# Side-chain substitutions in a nanobody against a KTSC domain protein

The target is a KTSC domain-containing protein. Its modeled binding site spans a helix, a neighboring strand edge, nearby loops and the end of the chain.

Target sequence: MPLASTPASLSAAQARAESIGYLALAYTGKRLLLQIRHSATGHYIGTADDDGPVSRESVEYFRSHQAANHALTTGRWQQRLEP

Starting nanobody (VHH): QVQLQESGGGLVQPGSSLRLSCAASGFTFDEYAMHWVRQAPGKGPEWVSIIMASGGITNYATSVKGRFSISRDNPSKTLYLQMNSLRPEDSAVYYCARPKSRFEVFIDFHGYFDYRGQGTQVTVSS

Co-folded model of the target and the binder:
């Protein structure tokens, strides 16, 4: 039904398996690779395109790029389900 | 300067409906996703709903799905929240909020909202 929280066809698990942003796909239709991003709050796993940041995918903020990258490569991070 | 101004709140009984409005100015409204966020006394902010720039994609917090409907009118630079079947737990100050940049789909609750208005009070009590 159109009131579901996941407007795209891919599940969160499927997006993670493809190393793309689940929220970026759901809300923009773009298949963007997961990468480490940085904001004033901290480092996070997210997506960006040529025009700038698009999504924050991880629940966690990380204290360093290395910590975020470790989480990304080991899969030890939680997928956000809300924007 | 970016300005957002919420209106339409009030004191109503459980089961009632209200329609909130958010007047936007100072930016290209039709290029931004817009959010509704609410904050009850003594609680942190709670995300309520998002609508993407074109109006084609929306989503809601589980606590309000089926009762609330977000919409926008890009020519008039106005965002709306239709709230039906209101409950006492919906009582809060409601804010419209804009992400920092036009391609971002999120707002950051752990820091500051990028941009929001002064809010409109909704009180649901018998």
């Amino acid at each position: 039904m159109p009131l579901a929280s996941t407007p795209a066809s891919l599940s969160a698990a499927q997006a993670r398996a493809e190393s793309i942003g689940y929220l970026a796909l759901a809300y923009t239709g773009k298949r963007l690779l997961l990468q480490i991003r940085h904001s004033a709050t901290g480092h996070y796993i997210g997506t960006a395109d040529d025009d700038g940041p698009v999504s924050r995918e991880s629940v966690e903020y990380f204290r360093s790029h290395q910590a975020a990258n470790h989480a990304l490569t080991t899969g030890r991070w939680q997928q956000r389900l809300e924007p | 300067q970016v300005q957002l101004q919420e209106s339409g709140g009030g004191l109503v009984q459980p089961g009632s409906s209200l329609r909130l409005s958010c007047a936007a100015s100072g930016f290209t409204f039709d290029e931004y996703a817009m959010h509704w966020v609410r904050q009850a006394p003594g609680k942190g902010p709670e995300w309520v709903s998002i609508i993407m720039a074109s109006g084609g994609i929306t989503n809601y917090a589980t606590s309000v799905k089926g009762r609330f409907s977000i919409s926008r009118d890009n020519p008039s630079k106005t965002l709306y929240l239709q709230m039906n079947s209101l409950r006492p737990e919906d009582s809060a100050v409601y804010y419209c909020a804009r992400p920092k940049s036009r391609f971002e789909v999120f707002i950051d609750f752990h820091g500051y909202f990028d941009y929001r208005g002064q809010g409109t009070q909704v009180t649901v009590s018998s």

The structures are computed rather than measured, so every binding effect is a prediction. Numbering is sequential along each chain, with no antibody scheme applied.

Initially, the binder's CDR2 surrounds target Y27, while framework W47 covers target E82 and P83. CDR3 follows the target strand from P53 to R56 and reaches target T41 and Y61. This design is the first lead.

## N59L+V105Y

Placed in the current lead, N59L+V105Y shifts predicted binding very unfavorably. Binder N59 hydrogen-bonds to target Y27, while V105 fits against target Y27 and S55 and pairs its backbone with target V54. The mutant has no reliable pose. Leucine cannot make a side-chain hydrogen bond and tyrosine may crowd the strand, so either could be responsible.

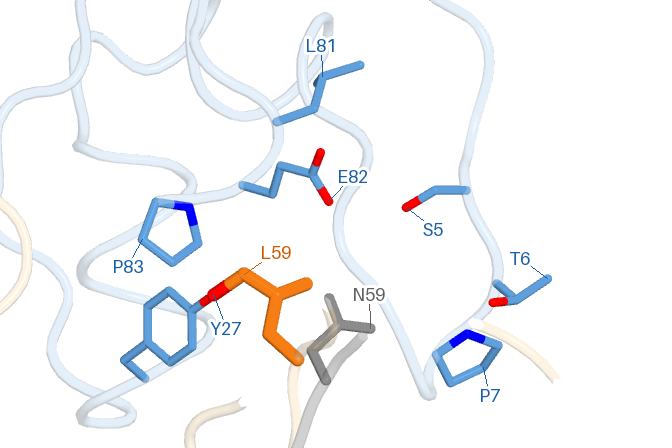
N59L near target Y27 and P83, with the old side chain gray, the new one orange and target residues blue. Each close-up shows one of several predicted models, with close polar atoms joined by dashes; the discussion ignores those that don't recur across predictions.

## F103L+D108S

The F103L+D108S mutant is predicted to be a far worse binder than the current lead. In CDR3, F103 rests on target D51, and D108 hydrogen-bonds to target T41 and Y61. Serine may be too short to reach those partners, although no dependable complex is available to show this.

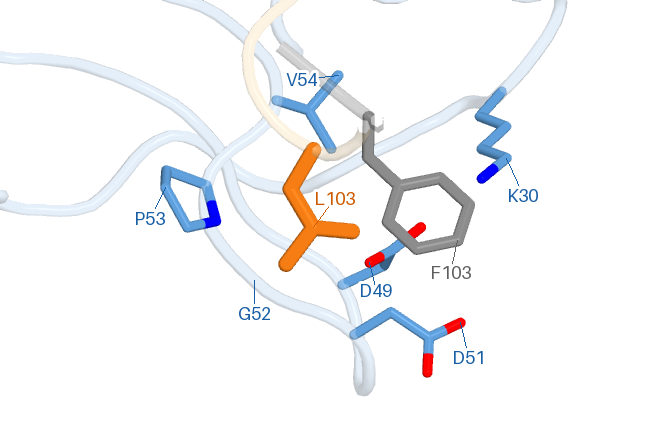
F103L laid onto the earlier design's pose, near target K30, D49 and D51.

## M52N

The target is expected to associate far less readily with M52N than with the current lead. Methionine in CDR2 lies against target Y27. The mutant's placement is uncertain, but this lone substitution suggests that a short polar amide cannot replace a flexible, nonpolar cover for the ring.

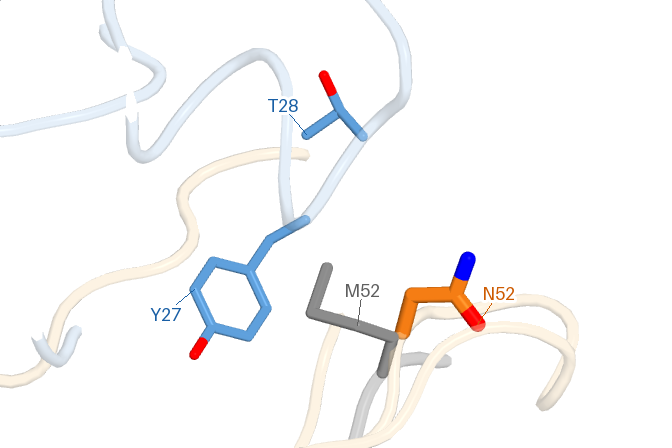
M52N beside target Y27 and T28.

## E104R+D108K

Introducing E104R+D108K into the current lead sharply weakens predicted binding. Binder E104 touches target P53, and D108 bonds to target T41 and Y61. Both charges reverse, and no convincing pose results. Lysine cannot accept hydrogen bonds as aspartate does, but its effect cannot be separated from arginine's.

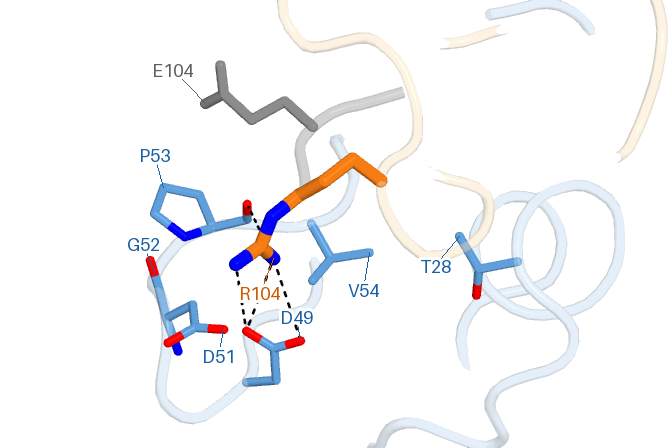
E104R near target D49, D51 and P53.

## E104Q

E104Q is a far better binder than the current lead in the prediction, and is carried forward. Glutamine touches target P53 just as glutamate does. Binder S101 gains contact with target D51 and G52 and a hydrogen bond to the target P53 backbone. Meanwhile, binder H35 leaves target P83, F103 leaves target D51, and D108 loses its bond to target Y61. Removing a negative charge near the acidic target residues D49 and D51 plausibly lets CDR3 settle more comfortably.

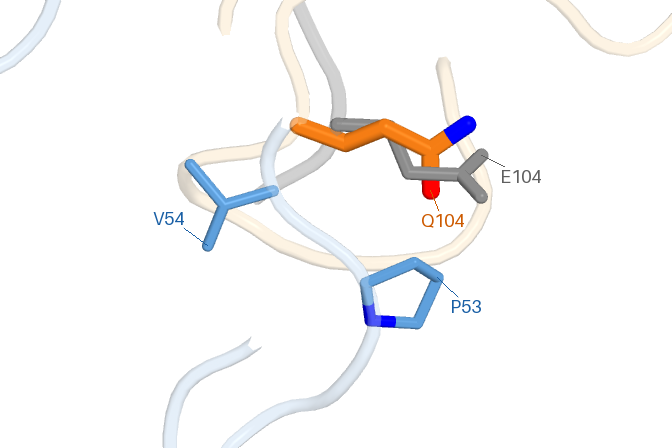
E104Q beside target P53 and V54.

## S101T+D108P

With S101T+D108P, modeled association is less favorable than for the current lead. Threonine only grazes target D51 and P53, giving up serine's hydrogen bond. Binder D108, now bonded to target S39, becomes a proline with no lasting contact. Binder R102 and F103 also release target D51 and T28, respectively, suggesting a wider disturbance of CDR3.

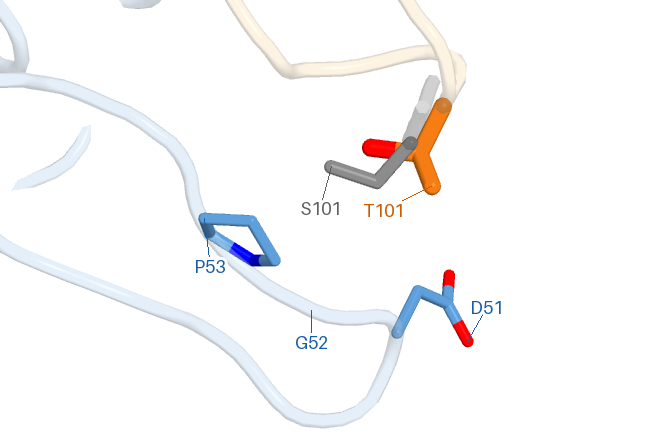
S101T near target D51, G52 and P53.

## I57V+D108N

In the current lead, I57V+D108N shifts predicted binding unfavorably. Valine preserves the CDR2 contact with target Y27, but asparagine loses aspartate's bond to target S39, and binder S101 loses its bond to target P53. Since asparagine resembles aspartate in shape, charge may matter here, though the smaller valine could also contribute.

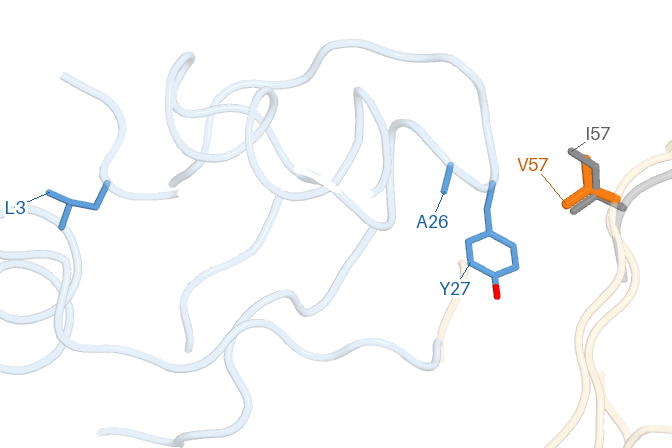
I57V near target L3, A26 and Y27.

## F103E+F106N

F103E+F106N is computed to bind worse than the current lead. Binder F103 now lies on target T28 and K30; glutamate forms a salt bridge with that lysine but approaches the like-charged target D49. At binder position 106, asparagine keeps target S55 and R56 but loses target P53 and V54. Repulsion and reduced strand coverage may outweigh the new ion pair.

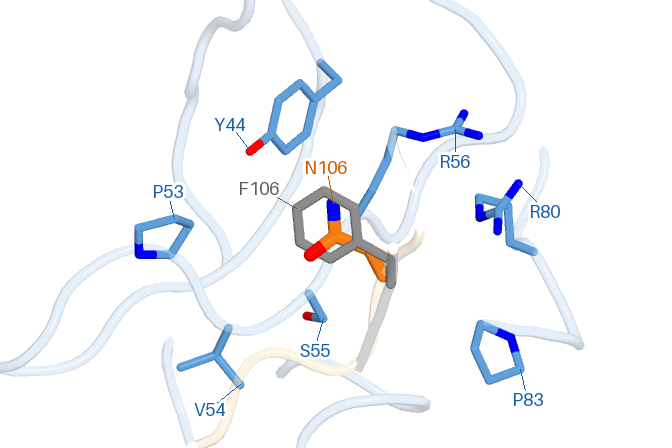
F106N beside the target strand from P53 to R56.

## I57P+F103W

The target is predicted to engage I57P+F103W less readily than the current lead. Proline retains target Y27 and adds target S5, while tryptophan meets target T28 and K30 as phenylalanine does. Binder S101 loses contact with target D51, but these small differences do not clearly explain the decline.

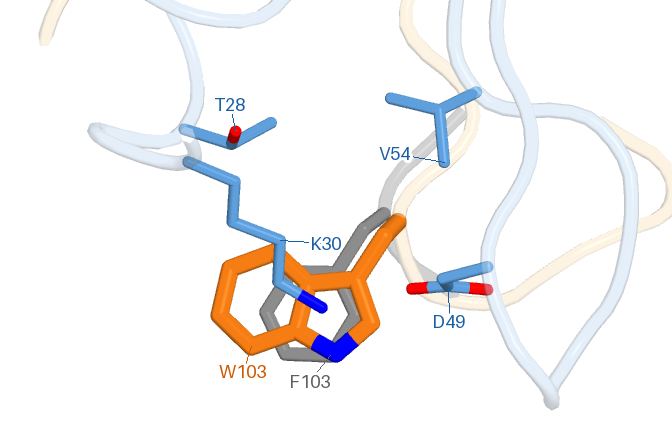
F103W near target T28, K30 and D49.

## F106Y+H110E

Adding F106Y+H110E to the current lead lowers its expected affinity. Tyrosine gains a hydrogen bond to target Y44 but surrenders phenylalanine's contact with target P53. Binder H110 rests on target T41, whereas glutamate merely brushes that loop. Binder S101 also loses its bond to target P53, so the new hydroxyl apparently cannot offset the losses around it.

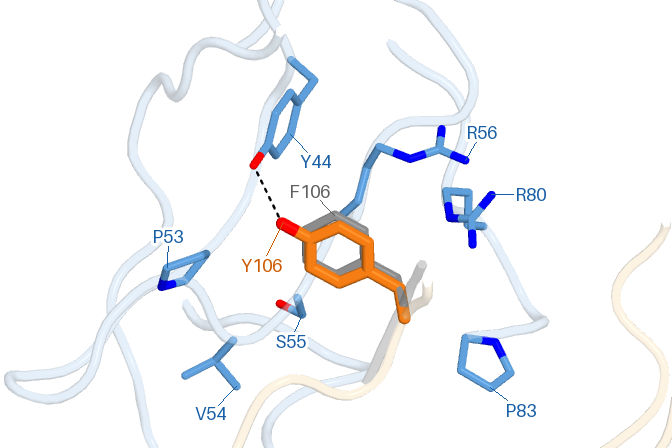
F106Y near target Y44, P53 and R56.

## N59R+V105I

N59R+V105I is modeled as a worse binder than the current lead. Isoleucine keeps valine's contacts and adds target L23. Arginine stays against target Y27 but lacks asparagine's hydrogen bond, while binder I50 and W47 lose target Y27 and E82, respectively. The losses cluster around CDR2, which points toward arginine without isolating it.

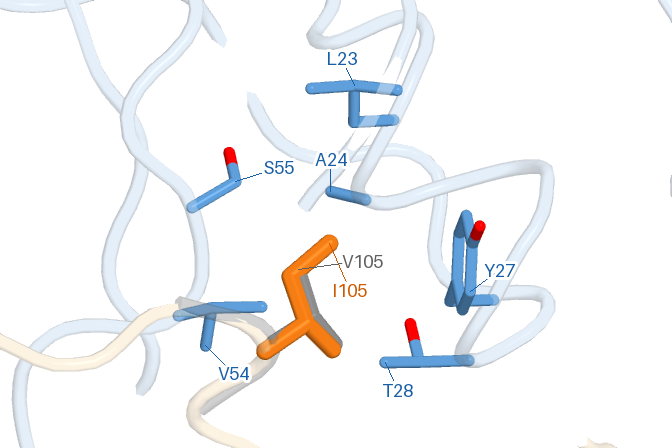
V105I among target L23, Y27, V54 and S55.

## I57Y+D108L

Association is predicted to be far poorer for I57Y+D108L than for the current lead. Binder I57 contacts target Y27 and D108 bonds to target S39, but the mutant cannot be placed with confidence. Leucine removes a polar anchor and tyrosine adds bulk to CDR2, and either might disrupt the fit.

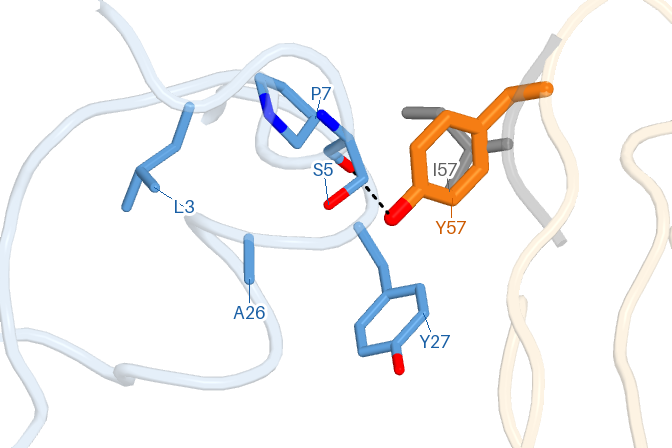
I57Y near target S5, A26 and Y27.

## F103H+H110G

F103H+H110G shifts the current lead's predicted binding favorably, and both substitutions are retained. Where phenylalanine leans on target T28 and K30, histidine hydrogen-bonds to target K30 and D49. Its ring can both donate and accept, which plausibly suits this mixed-charge patch. Glycine replaces side-chain packing against target T41 with a backbone hydrogen bond. Together they appear to outweigh binder S101's loss of its bond to target P53 and its packing against target D51 and G52.

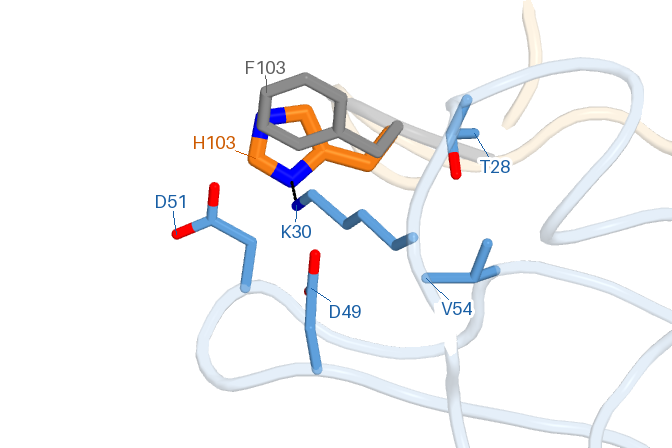
F103H near target T28, K30 and D49.

## Q104L+F106Y

Q104L+F106Y is expected to be a far worse binder than the current lead. Binder position 104 moves from target P53 to V54. Tyrosine gives up phenylalanine's packing along the strand, instead touching target P83 and pairing its backbone with target R56. Binder V105 also loses target S55, suggesting that CDR3 slips along the strand.

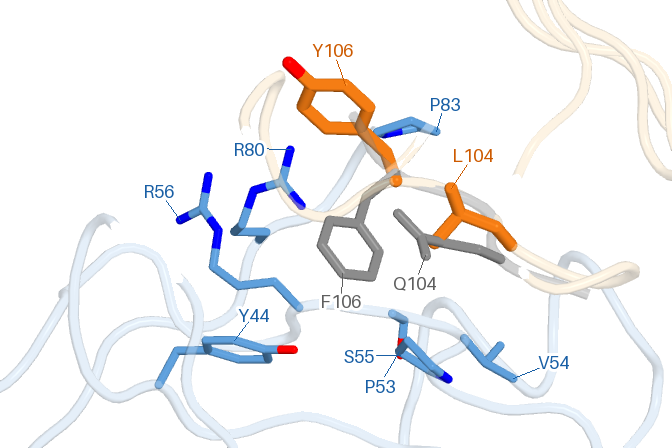
Q104L+F106Y near target P53, V54, R56 and P83.

## V105W

The target is predicted to accept V105W far less readily than the current lead. Valine sits between target Y27 and S55, with its backbone bonded to target V54. No trustworthy pose emerges for tryptophan, whose double ring is probably too large to fit while the backbones stay paired.

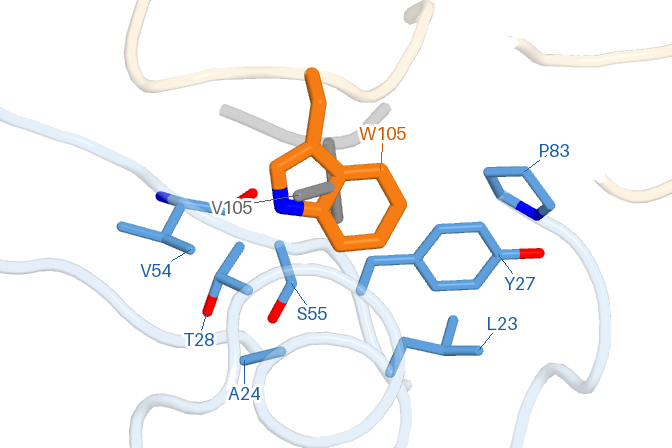
V105W among target L23, Y27 and V54.

## I50Q+F109N

Placing I50Q+F109N in the current lead greatly weakens modeled binding. Binder I50 contacts target Y27 and P83, which glutamine only skims, and asparagine loses F109's faint contact with target T41. The pose shifts: binder K65 gains a salt bridge to target E82, but W47 leaves the target's tail and H103 loses its bond to target K30. Lost nonpolar packing at binder position 50 is a plausible cause.

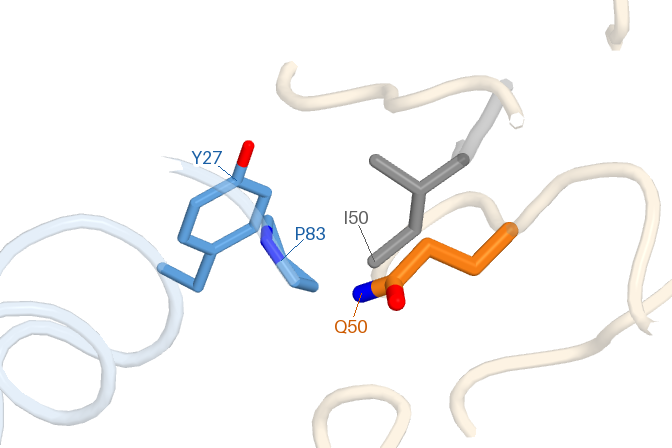
I50Q beside target Y27 and P83.

## T58W+V105Y

T58W+V105Y is computed to be a far worse binder than the current lead. Tryptophan reaches target P2 from a previously unengaged CDR2 position. Tyrosine touches more of the target than valine does, including L23, T28 and P83, but loses the backbone bond to target V54. Binder R102 also loses its salt bridge to target D51, and H103 its bond to target K30. Extra packing seems a poor exchange for these polar links.

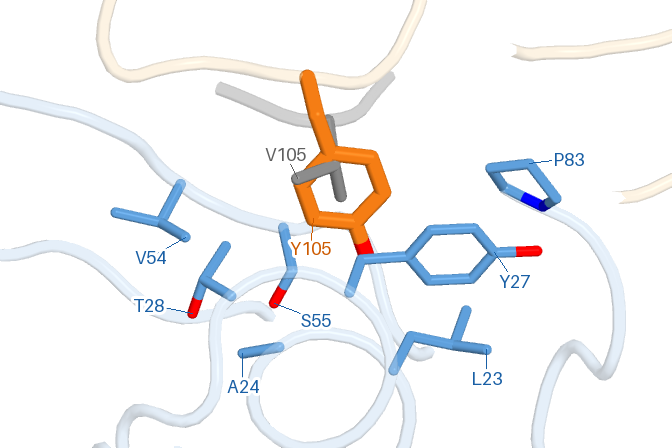
V105Y among target L23, Y27, V54 and P83.

## V105I+G111E

The target is predicted to associate more readily with V105I+G111E than with the current lead, and both substitutions are carried forward. Isoleucine adds target L23 and P83 to valine's contacts while preserving the backbone pairing. Where glycine has no stable contact, glutamate lies against target S39 and A40 and bonds to the latter's backbone. Binder D108 also regains target Y61. Either substitution, or both, may supply the gain.

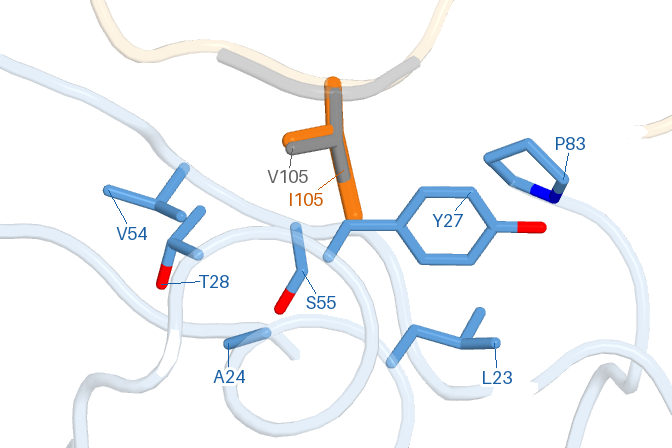
V105I among target L23, Y27, S55 and P83.

## I50Y+I57Q

I50Y+I57Q leaves predicted binding about where it is, so the current lead stays. Tyrosine keeps isoleucine's contacts with target Y27 and P83. Glutamine still touches target Y27 and adds a bond to the target A26 backbone. Binder H35 gains target P83, while binder M52 and R102 lose packing against target Y27 and D51, respectively. The changes may simply cancel.

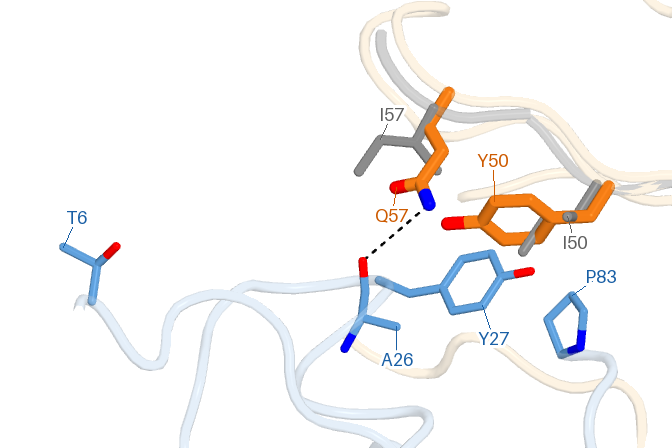
I50Y+I57Q near target A26, Y27 and P83.

## E104Q+F103H+H110G+V105I+G111E

The best design overall carries these substitutions, all in CDR3. It has a confidently modeled interface and is predicted to bind far better than the starting nanobody.

Final sequence: QVQLQESGGGLVQPGSSLRLSCAASGFTFDEYAMHWVRQAPGKGPEWVSIIMASGGITNYATSVKGRFSISRDNPSKTLYLQMNSLRPEDSAVYYCARPKSRHQIFIDFGEYFDYRGQGTQVTVSS

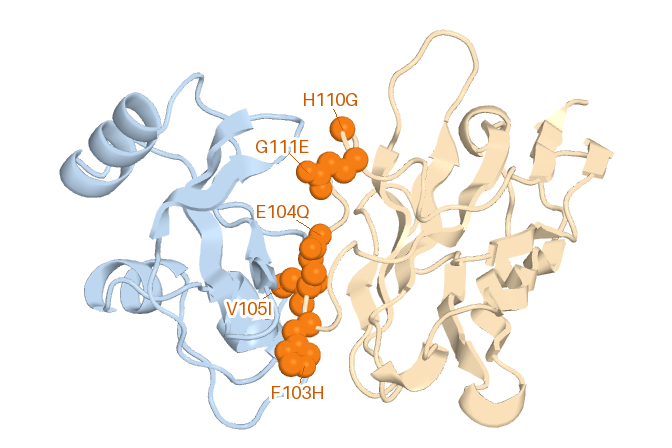
The whole final complex, with the target pale blue, the binder pale orange and side chains that differ from the start as orange spheres.

## What the target favors

The predictions favor a CDR3 that pairs its backbone with target V54. Binder position 105 suits a branched aliphatic residue, with isoleucine in the best design, and F106 covers the adjoining strand. Neutral glutamine at binder position 104 is strongly preferred to glutamate, the only gain traced to a single substitution.

Around target Y27 and P83, the models favor nonpolar packing from binder W47, I50 and M52, together with N59's hydrogen bond. Binder positions 50 and 57 allow some latitude, accepting tyrosine and glutamine as a pair.

At the polar margins, they favor binder H103 between target K30 and D49, and binder D108, G110 and E111 along target S39 to T41. These preferences rest on paired substitutions, though every mutant lacking D108 fares worse.

The predictions argue against large aromatics at binder position 105, a short polar residue at 52, and replacing F106 or D108. They also discourage buying a new contact at the cost of the backbone pairing or the hydrogen bonds around it.